Mutating an antibody Fv against a DUF5348 protein

The target was a DUF5348 domain-containing protein from Pseudomonadaceae: MLKPGVRYLLIDLDESIPGYLLDNIYYEDGHRCGELKDGTFYYNMIDGITGEPKYPDGRAGHLDGMEIIRVGDGLRFRLEPEDA

The starting binder was an antibody Fv, numbered sequentially along each chain: VH: EVQLQQSGPELVQPGASVKISCKTSGYTFTRNRMHWVKQSHGKSLEWIGGINPRKDEASYKQSFKDKATLTVDKSSSTAYMELNSLTSEDSAVYYCATTAIMYWGQGTLVTVSA VL: DILLTQSPAILSVSPGERVSFSCRASQSVGVYFHWFQQRINGSPRLLIEYASKLISGIPSRFSGSGSGTDFTLTINSVESEDIADYYCQQMLQEPRTFGSGTKLEIK

The site centred on a target loop running from Asp12 to Ile17, whose Asp14 lay among heavy Arg33, His35 and Ala100 and light Met91 and Arg96. The heavy chain also reached target Asp29 and Glu80, and the light chain target Leu13, Asp73 and Leu75. All structures and outcomes were computed, not measured. Each trial mutated the best design so far, called the parent.

The first trial changed heavy arginine 33 to tyrosine and heavy alanine 100 to arginine. The original arginine lay against target Asp14 and Glu15, and the alanine's backbone hydrogen-bonded to Asp14. The variant seemed, in the prediction, to bind less strongly than the parent. Heavy Tyr33 touched only target Glu15, and heavy Arg100 rested on target Ser16. Both positions had let go of Asp14, which probably explained the loss.

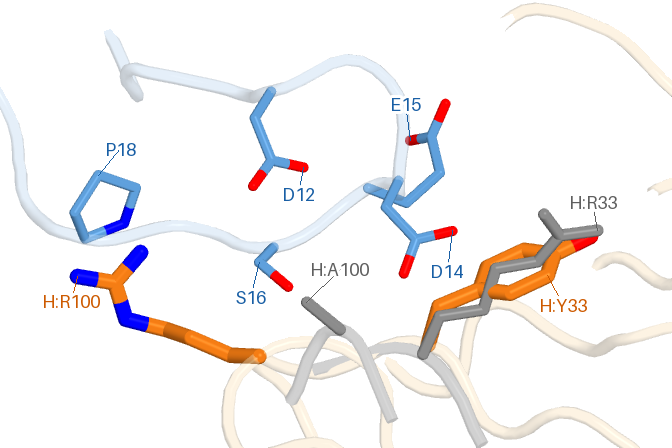
Heavy arginine 33 to tyrosine and alanine 100 to arginine, with old side chains gray, new ones orange, and target residues including Asp14, Glu15 and Ser16 blue. In every panel, a dashed line is a polar contact in that particular model; the discussion ignores those that don't recur across predictions.

The second trial changed only heavy arginine 33, the neighbour of target Asp14 and Glu15, to threonine. The predicted grip loosened greatly, and the complex could not be placed reliably. A short, neutral side chain presumably lacked the reach and charge to suit two carboxylates.

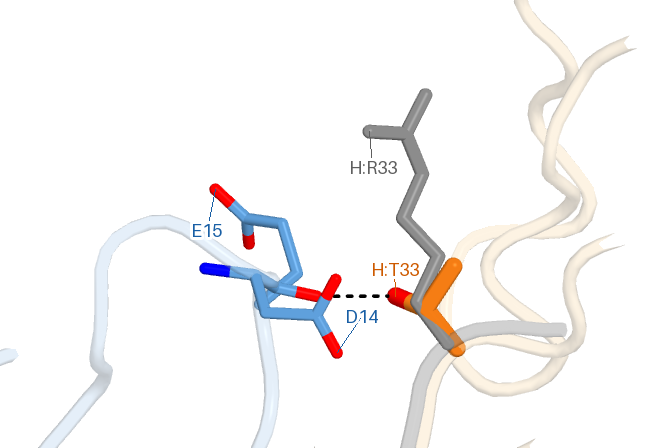
Heavy arginine 33 to threonine, beside target Asp14 and Glu15.

Next came heavy asparagine 52 to aspartate, light tyrosine 32 to arginine and light tyrosine 50 to threonine. The asparagine hydrogen-bonded to target Glu15; both tyrosines touched target Leu75, and the first also Leu13. Computed affinity fell sharply, leaving no dependable structure. Either an acid facing Glu15 or the loss of aromatic cover for the leucines could have been responsible.

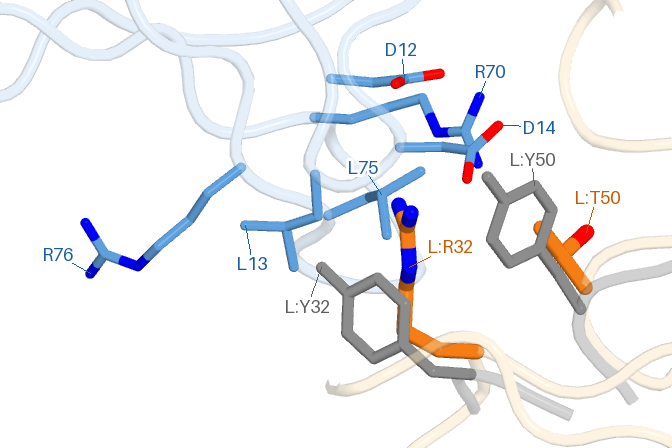
Light tyrosine 32 to arginine and tyrosine 50 to threonine, near target Leu13, Arg70 and Leu75.

The fourth trial combined heavy arginine 31 to glutamine, heavy arginine 33 to serine and light tyrosine 50 to phenylalanine. Heavy Arg31 held target Ile17 and formed a salt bridge with Asp29, while the other two met the target's acidic loop and Leu75, respectively. The result was a steep decline in predicted binding, with no clear placement. Losing heavy Arg33 may have sufficed, judging from the threonine variant.

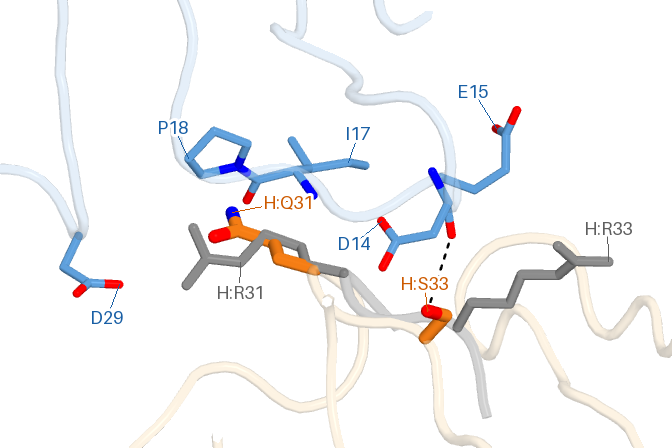
Heavy arginine 31 to glutamine and arginine 33 to serine, near target Asp14, Glu15, Ile17 and Asp29.

Heavy arginine 31, the partner of target Ile17 and Asp29, was then changed to lysine. Modelled engagement was comparable to that of the parent, which was retained. Lysine lost the salt bridge but kept the backbone hydrogen bond and packing with Ile17, suggesting that the bridge added little here.

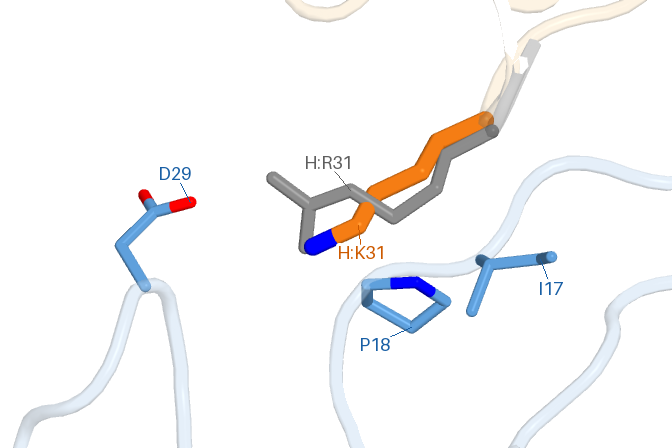
Heavy arginine 31 to lysine, beside target Ile17, Pro18 and Asp29.

The sixth trial changed light leucine 92, which grazed target Leu13, to phenylalanine. The variant appeared in the model to bind about as strongly as the parent and was set aside. The ring also only brushed Leu13, so its bulk apparently went unused.

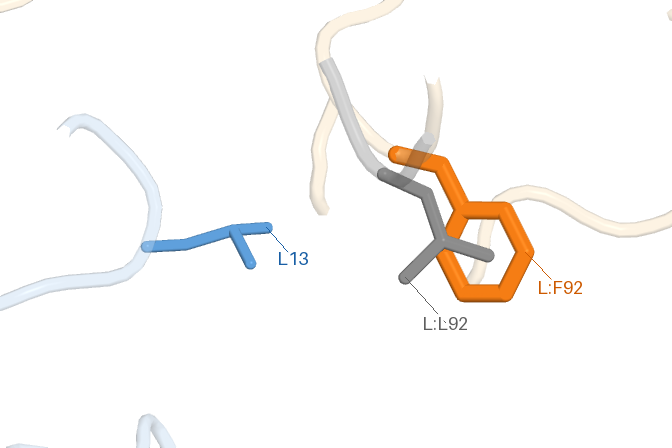
Light leucine 92 to phenylalanine, near target Leu13.

Heavy arginine 33 to isoleucine was paired with light tyrosine 50 to arginine, replacing residues that met the target's acidic loop and Leu75, respectively. The predicted hold slackened greatly, and the binding geometry became uncertain. Hydrocarbon beside acids and charge beside a leucine were both plausible mismatches.

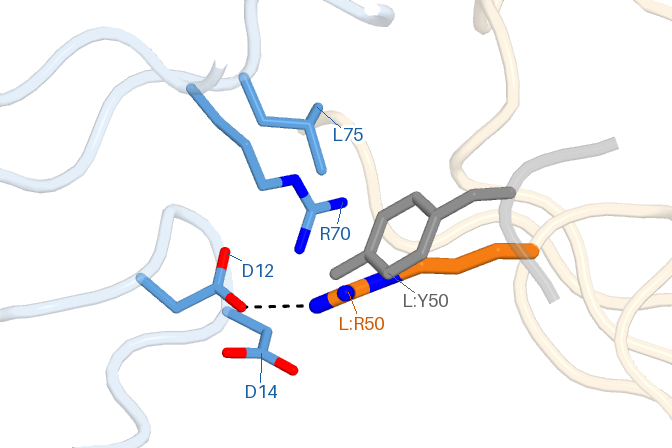
Light tyrosine 50 to arginine, near target Asp12, Asp14, Arg70 and Leu75.

The eighth trial changed heavy asparagine 32 to histidine and heavy alanine 100 to arginine. The old residues hydrogen-bonded to target Ser16 and Asp14, respectively. Computed affinity rose, and this variant became the parent. Heavy His32 kept the bond to target Ser16, while heavy Arg100 lay against target Asp14 and formed a salt bridge with Asp12. The new charge pair was a likely contributor, although neither mutation was tested alone. In the first trial, with heavy Arg33 replaced, the same arginine had made no such bridge.

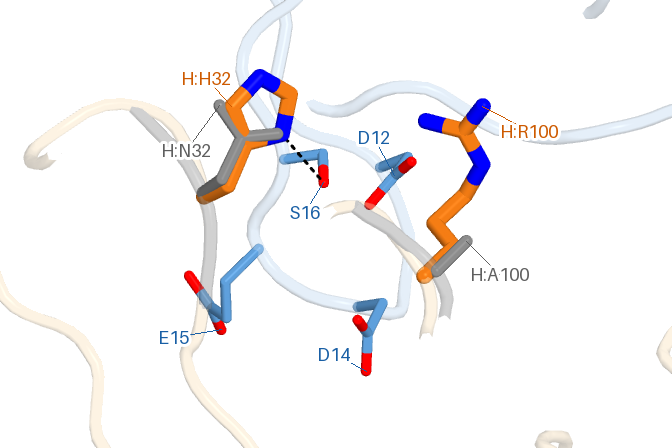
Heavy asparagine 32 to histidine and alanine 100 to arginine, beside target Asp12, Asp14 and Ser16.

Heavy asparagine 52 to aspartate was then joined by light lysine 53 to leucine. The asparagine had begun beside target Glu15, and the lysine paired with target Asp73 close to Arg70. Together they brought a large drop in predicted binding and no trustworthy structure. Both made the binder more negative, which probably suited these acidic partners poorly.

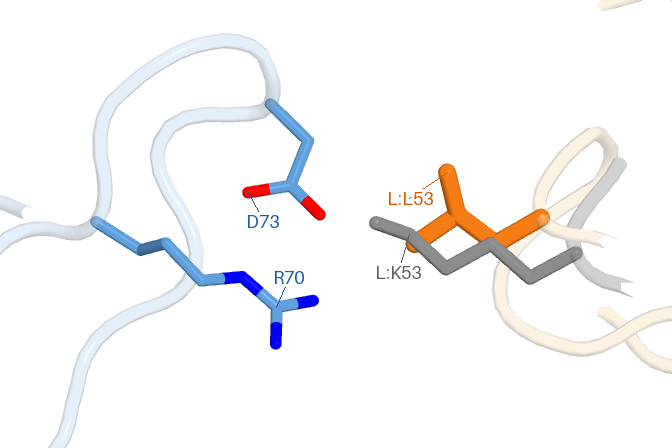
Light lysine 53 to leucine, beside target Arg70 and Asp73.

The tenth trial changed only light lysine 53, the partner of target Asp73, to tryptophan. Modelled engagement was far below the parent's, with no settled orientation. The salt bridge may have outweighed any repulsion from target Arg70, or the indole may have been too large.

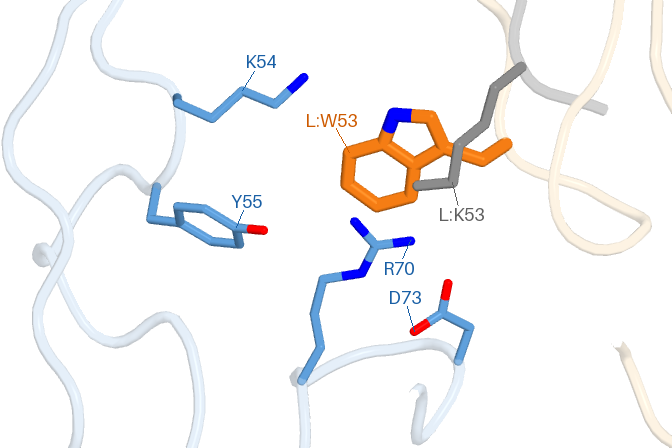
Light lysine 53 to tryptophan, near target Lys54, Tyr55, Arg70 and Asp73.

Light tyrosine 32 to proline came next, with light leucine 92 to valine. The tyrosine lay across target Leu13 and Leu75, and the leucine skimmed Leu13. Predicted binding seemed about as strong as before, and the parent stayed. Proline made only glancing contact with the two leucines, and valine made no lasting contact. Elsewhere, light Lys53 approached the like charge of target Lys54, and heavy Arg33 gained contact with target Asp14, perhaps offsetting the lost packing.

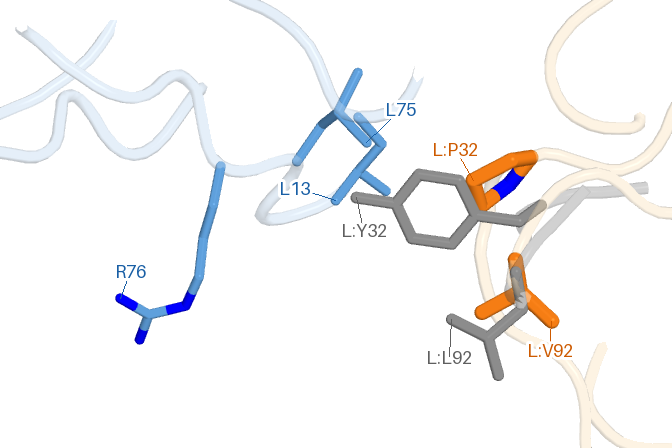
Light tyrosine 32 to proline and leucine 92 to valine, near target Leu13, Leu75 and Arg76.

The twelfth trial repeated heavy arginine 31 to lysine in the current parent, where the arginine still held target Ile17 and Asp29. The predicted grip tightened, and the mutation was carried forward. Lysine kept the Ile17 contacts and, unlike in its earlier trial, the Asp29 bridge. Since arginine had made the same contacts, they did not explain the gain.

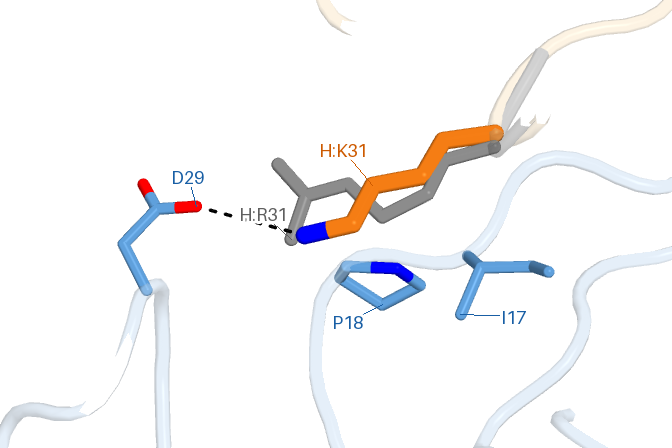
Heavy arginine 31 to lysine, with target Ile17, Pro18 and Asp29.

The next trial changed heavy methionine 102 to lysine, light leucine 92 to phenylalanine and light glutamate 94 to aspartate. The leucine grazed target Leu13, and the others had no consistent target partner. Computed affinity increased, and all three entered the parent. Their own contacts were unchanged, but heavy Arg100 gained a hydrogen bond to target Ser16, and light Arg96 one to the backbone of target Leu13. The benefit was therefore probably indirect, and could not be assigned to one mutation.

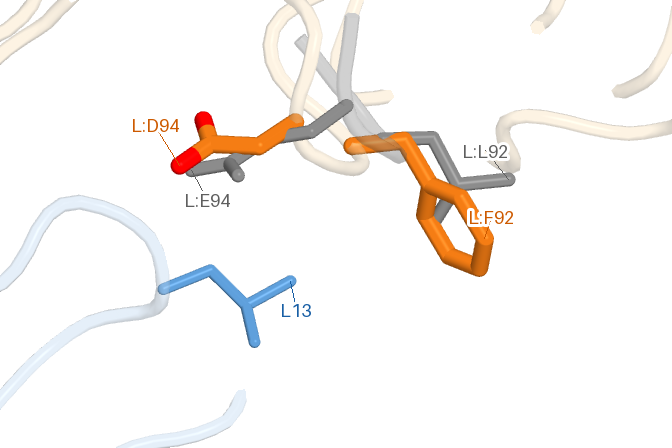
Light leucine 92 to phenylalanine and glutamate 94 to aspartate, with target Leu13.

The fourteenth trial changed heavy lysine 31 to phenylalanine, light tyrosine 32 to methionine and light tyrosine 50 to glutamate. The lysine held target Ile17 and Asp29; the tyrosines covered the target's leucine patch, the first also bonding to the backbone of target Arg76. A decline in predicted binding followed. Phenylalanine and methionine preserved the packing but lost the links to Asp29 and Arg76. Light Glu50 left target Leu75 and paired with Arg70, close to the like charge of Asp73. Heavy Asn52 regained its bond to target Glu15, but light Lys53 lost its bridge to target Asp73 and heavy Arg100 its bond to target Ser16. The polar losses apparently outweighed the gains.

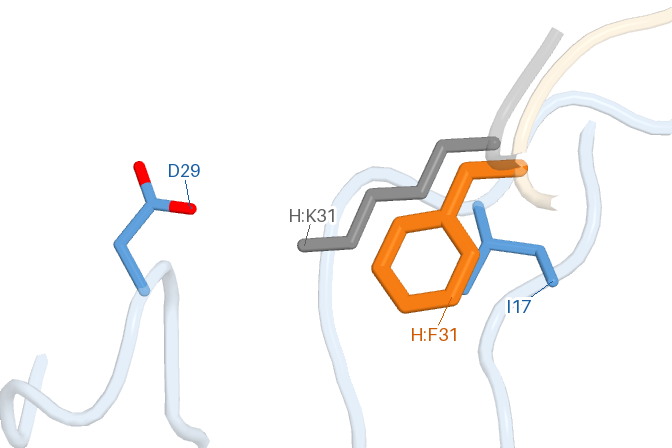
Heavy lysine 31 to phenylalanine, beside target Ile17 and Asp29.

Another trial combined heavy asparagine 52 to aspartate, heavy arginine 100 to tyrosine and light tyrosine 32 to aspartate. In the parent, the asparagine only brushed target Glu15, the arginine engaged target Asp12, Asp14 and Ser16, and the tyrosine met target Leu13, Leu75 and Arg76. Modelled engagement was greatly reduced, and no reliable complex emerged. Removing a cation and adding two acids near an acidic loop probably caused repulsion.

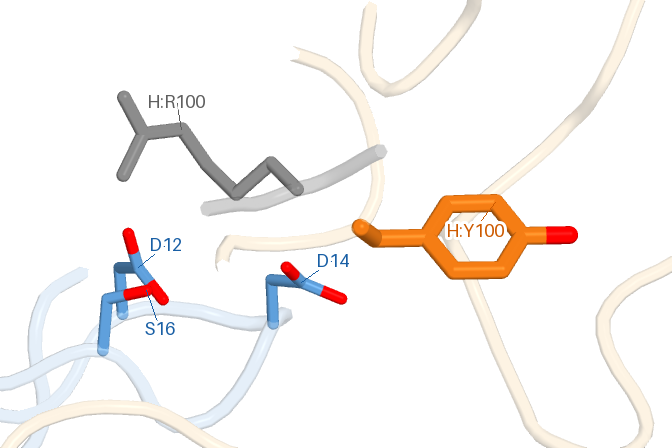
Heavy arginine 100 to tyrosine, beside target Asp12, Asp14 and Ser16.

Heavy arginine 33, which now formed a salt bridge with target Asp14 as well as touching Glu15, was changed to histidine. The variant was predicted to bind far less strongly than the parent, in no well-defined position. Histidine, shorter and mostly neutral, presumably could not replace the guanidinium group.

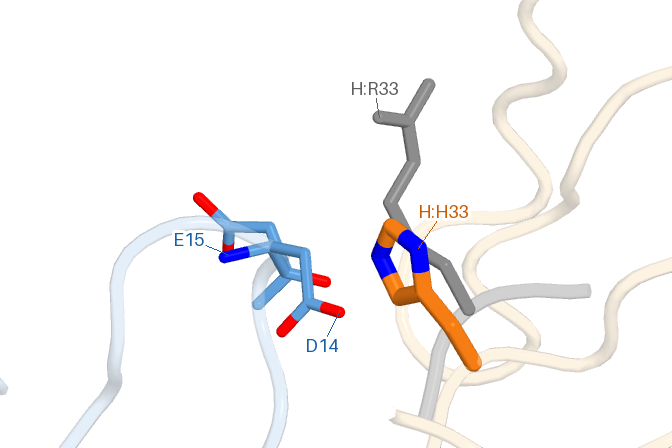
Heavy arginine 33 to histidine, beside target Asp14 and Glu15.

The seventeenth trial combined heavy arginine 33 to histidine with heavy arginine 54 to tryptophan and light tyrosine 32 to phenylalanine. Heavy Arg54 lay against target Leu9 and Ile17 and paired with Glu80, while the other two held the target's acidic loop and leucine patch. The predicted grip loosened greatly, leaving the geometry unresolved. The histidine alone had already caused a large loss, so little could be inferred about its companions.

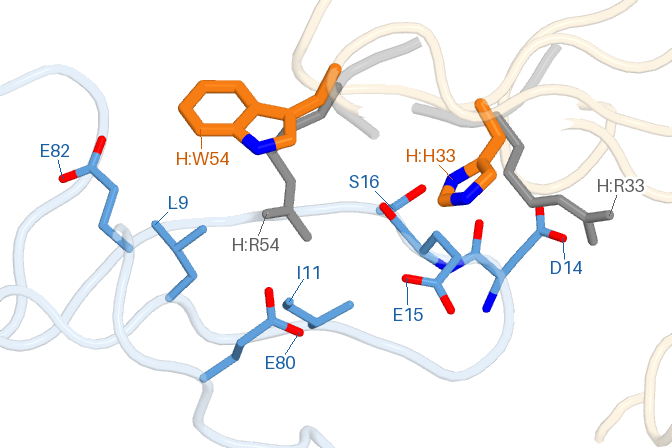
Heavy arginine 54 to tryptophan and arginine 33 to histidine, laid onto the parent's pose near target Leu9, Asp14, Glu15 and Glu80.

The best design came from the thirteenth trial and was predicted to bind far better than the start. It carried heavy Lys31, His32, Arg100 and Lys102, and light Phe92 and Asp94: VH: EVQLQQSGPELVQPGASVKISCKTSGYTFTKHRMHWVKQSHGKSLEWIGGINPRKDEASYKQSFKDKATLTVDKSSSTAYMELNSLTSEDSAVYYCATTRIKYWGQGTLVTVSA VL: DILLTQSPAILSVSPGERVSFSCRASQSVGVYFHWFQQRINGSPRLLIEYASKLISGIPSRFSGSGSGTDFTLTINSVESEDIADYYCQQMFQDPRTFGSGTKLEIK

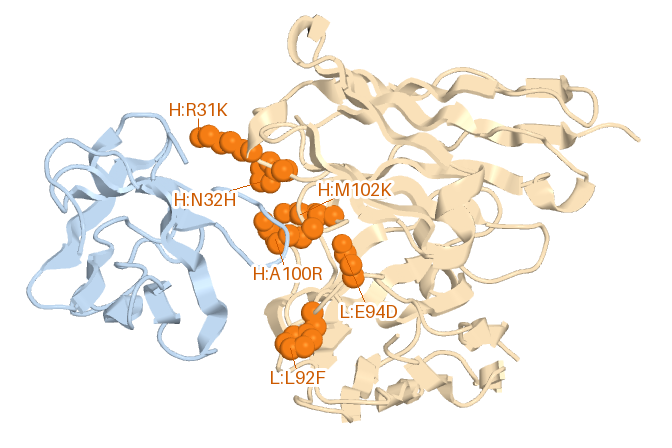
The final complex, with the target pale blue, the binder pale orange and side chains that differ from the start as orange spheres.

The predictions favored a binder that surrounded the target's acidic loop with cations and hydrogen-bond donors. Heavy Arg33, heavy His35 and light Arg96 converged on target Asp14, heavy Arg100 reached target Asp12, and heavy His32 bonded to target Ser16. Further out, long basic side chains met the other acids: heavy Lys31 at target Asp29, heavy Arg54 and Lys55 at target Glu80, and light Lys53 at target Asp73. Light Tyr32 and Tyr50 covered the target's leucines, although one variant tolerated proline in place of the first.

The predictions argued most clearly against replacing heavy Arg33 or light Lys53, where single mutations caused large losses. Aspartate at heavy position 52 and charged residues in place of the two light-chain tyrosines also appeared only in poorer variants, but always alongside other mutations, so the case for avoiding them was less certain.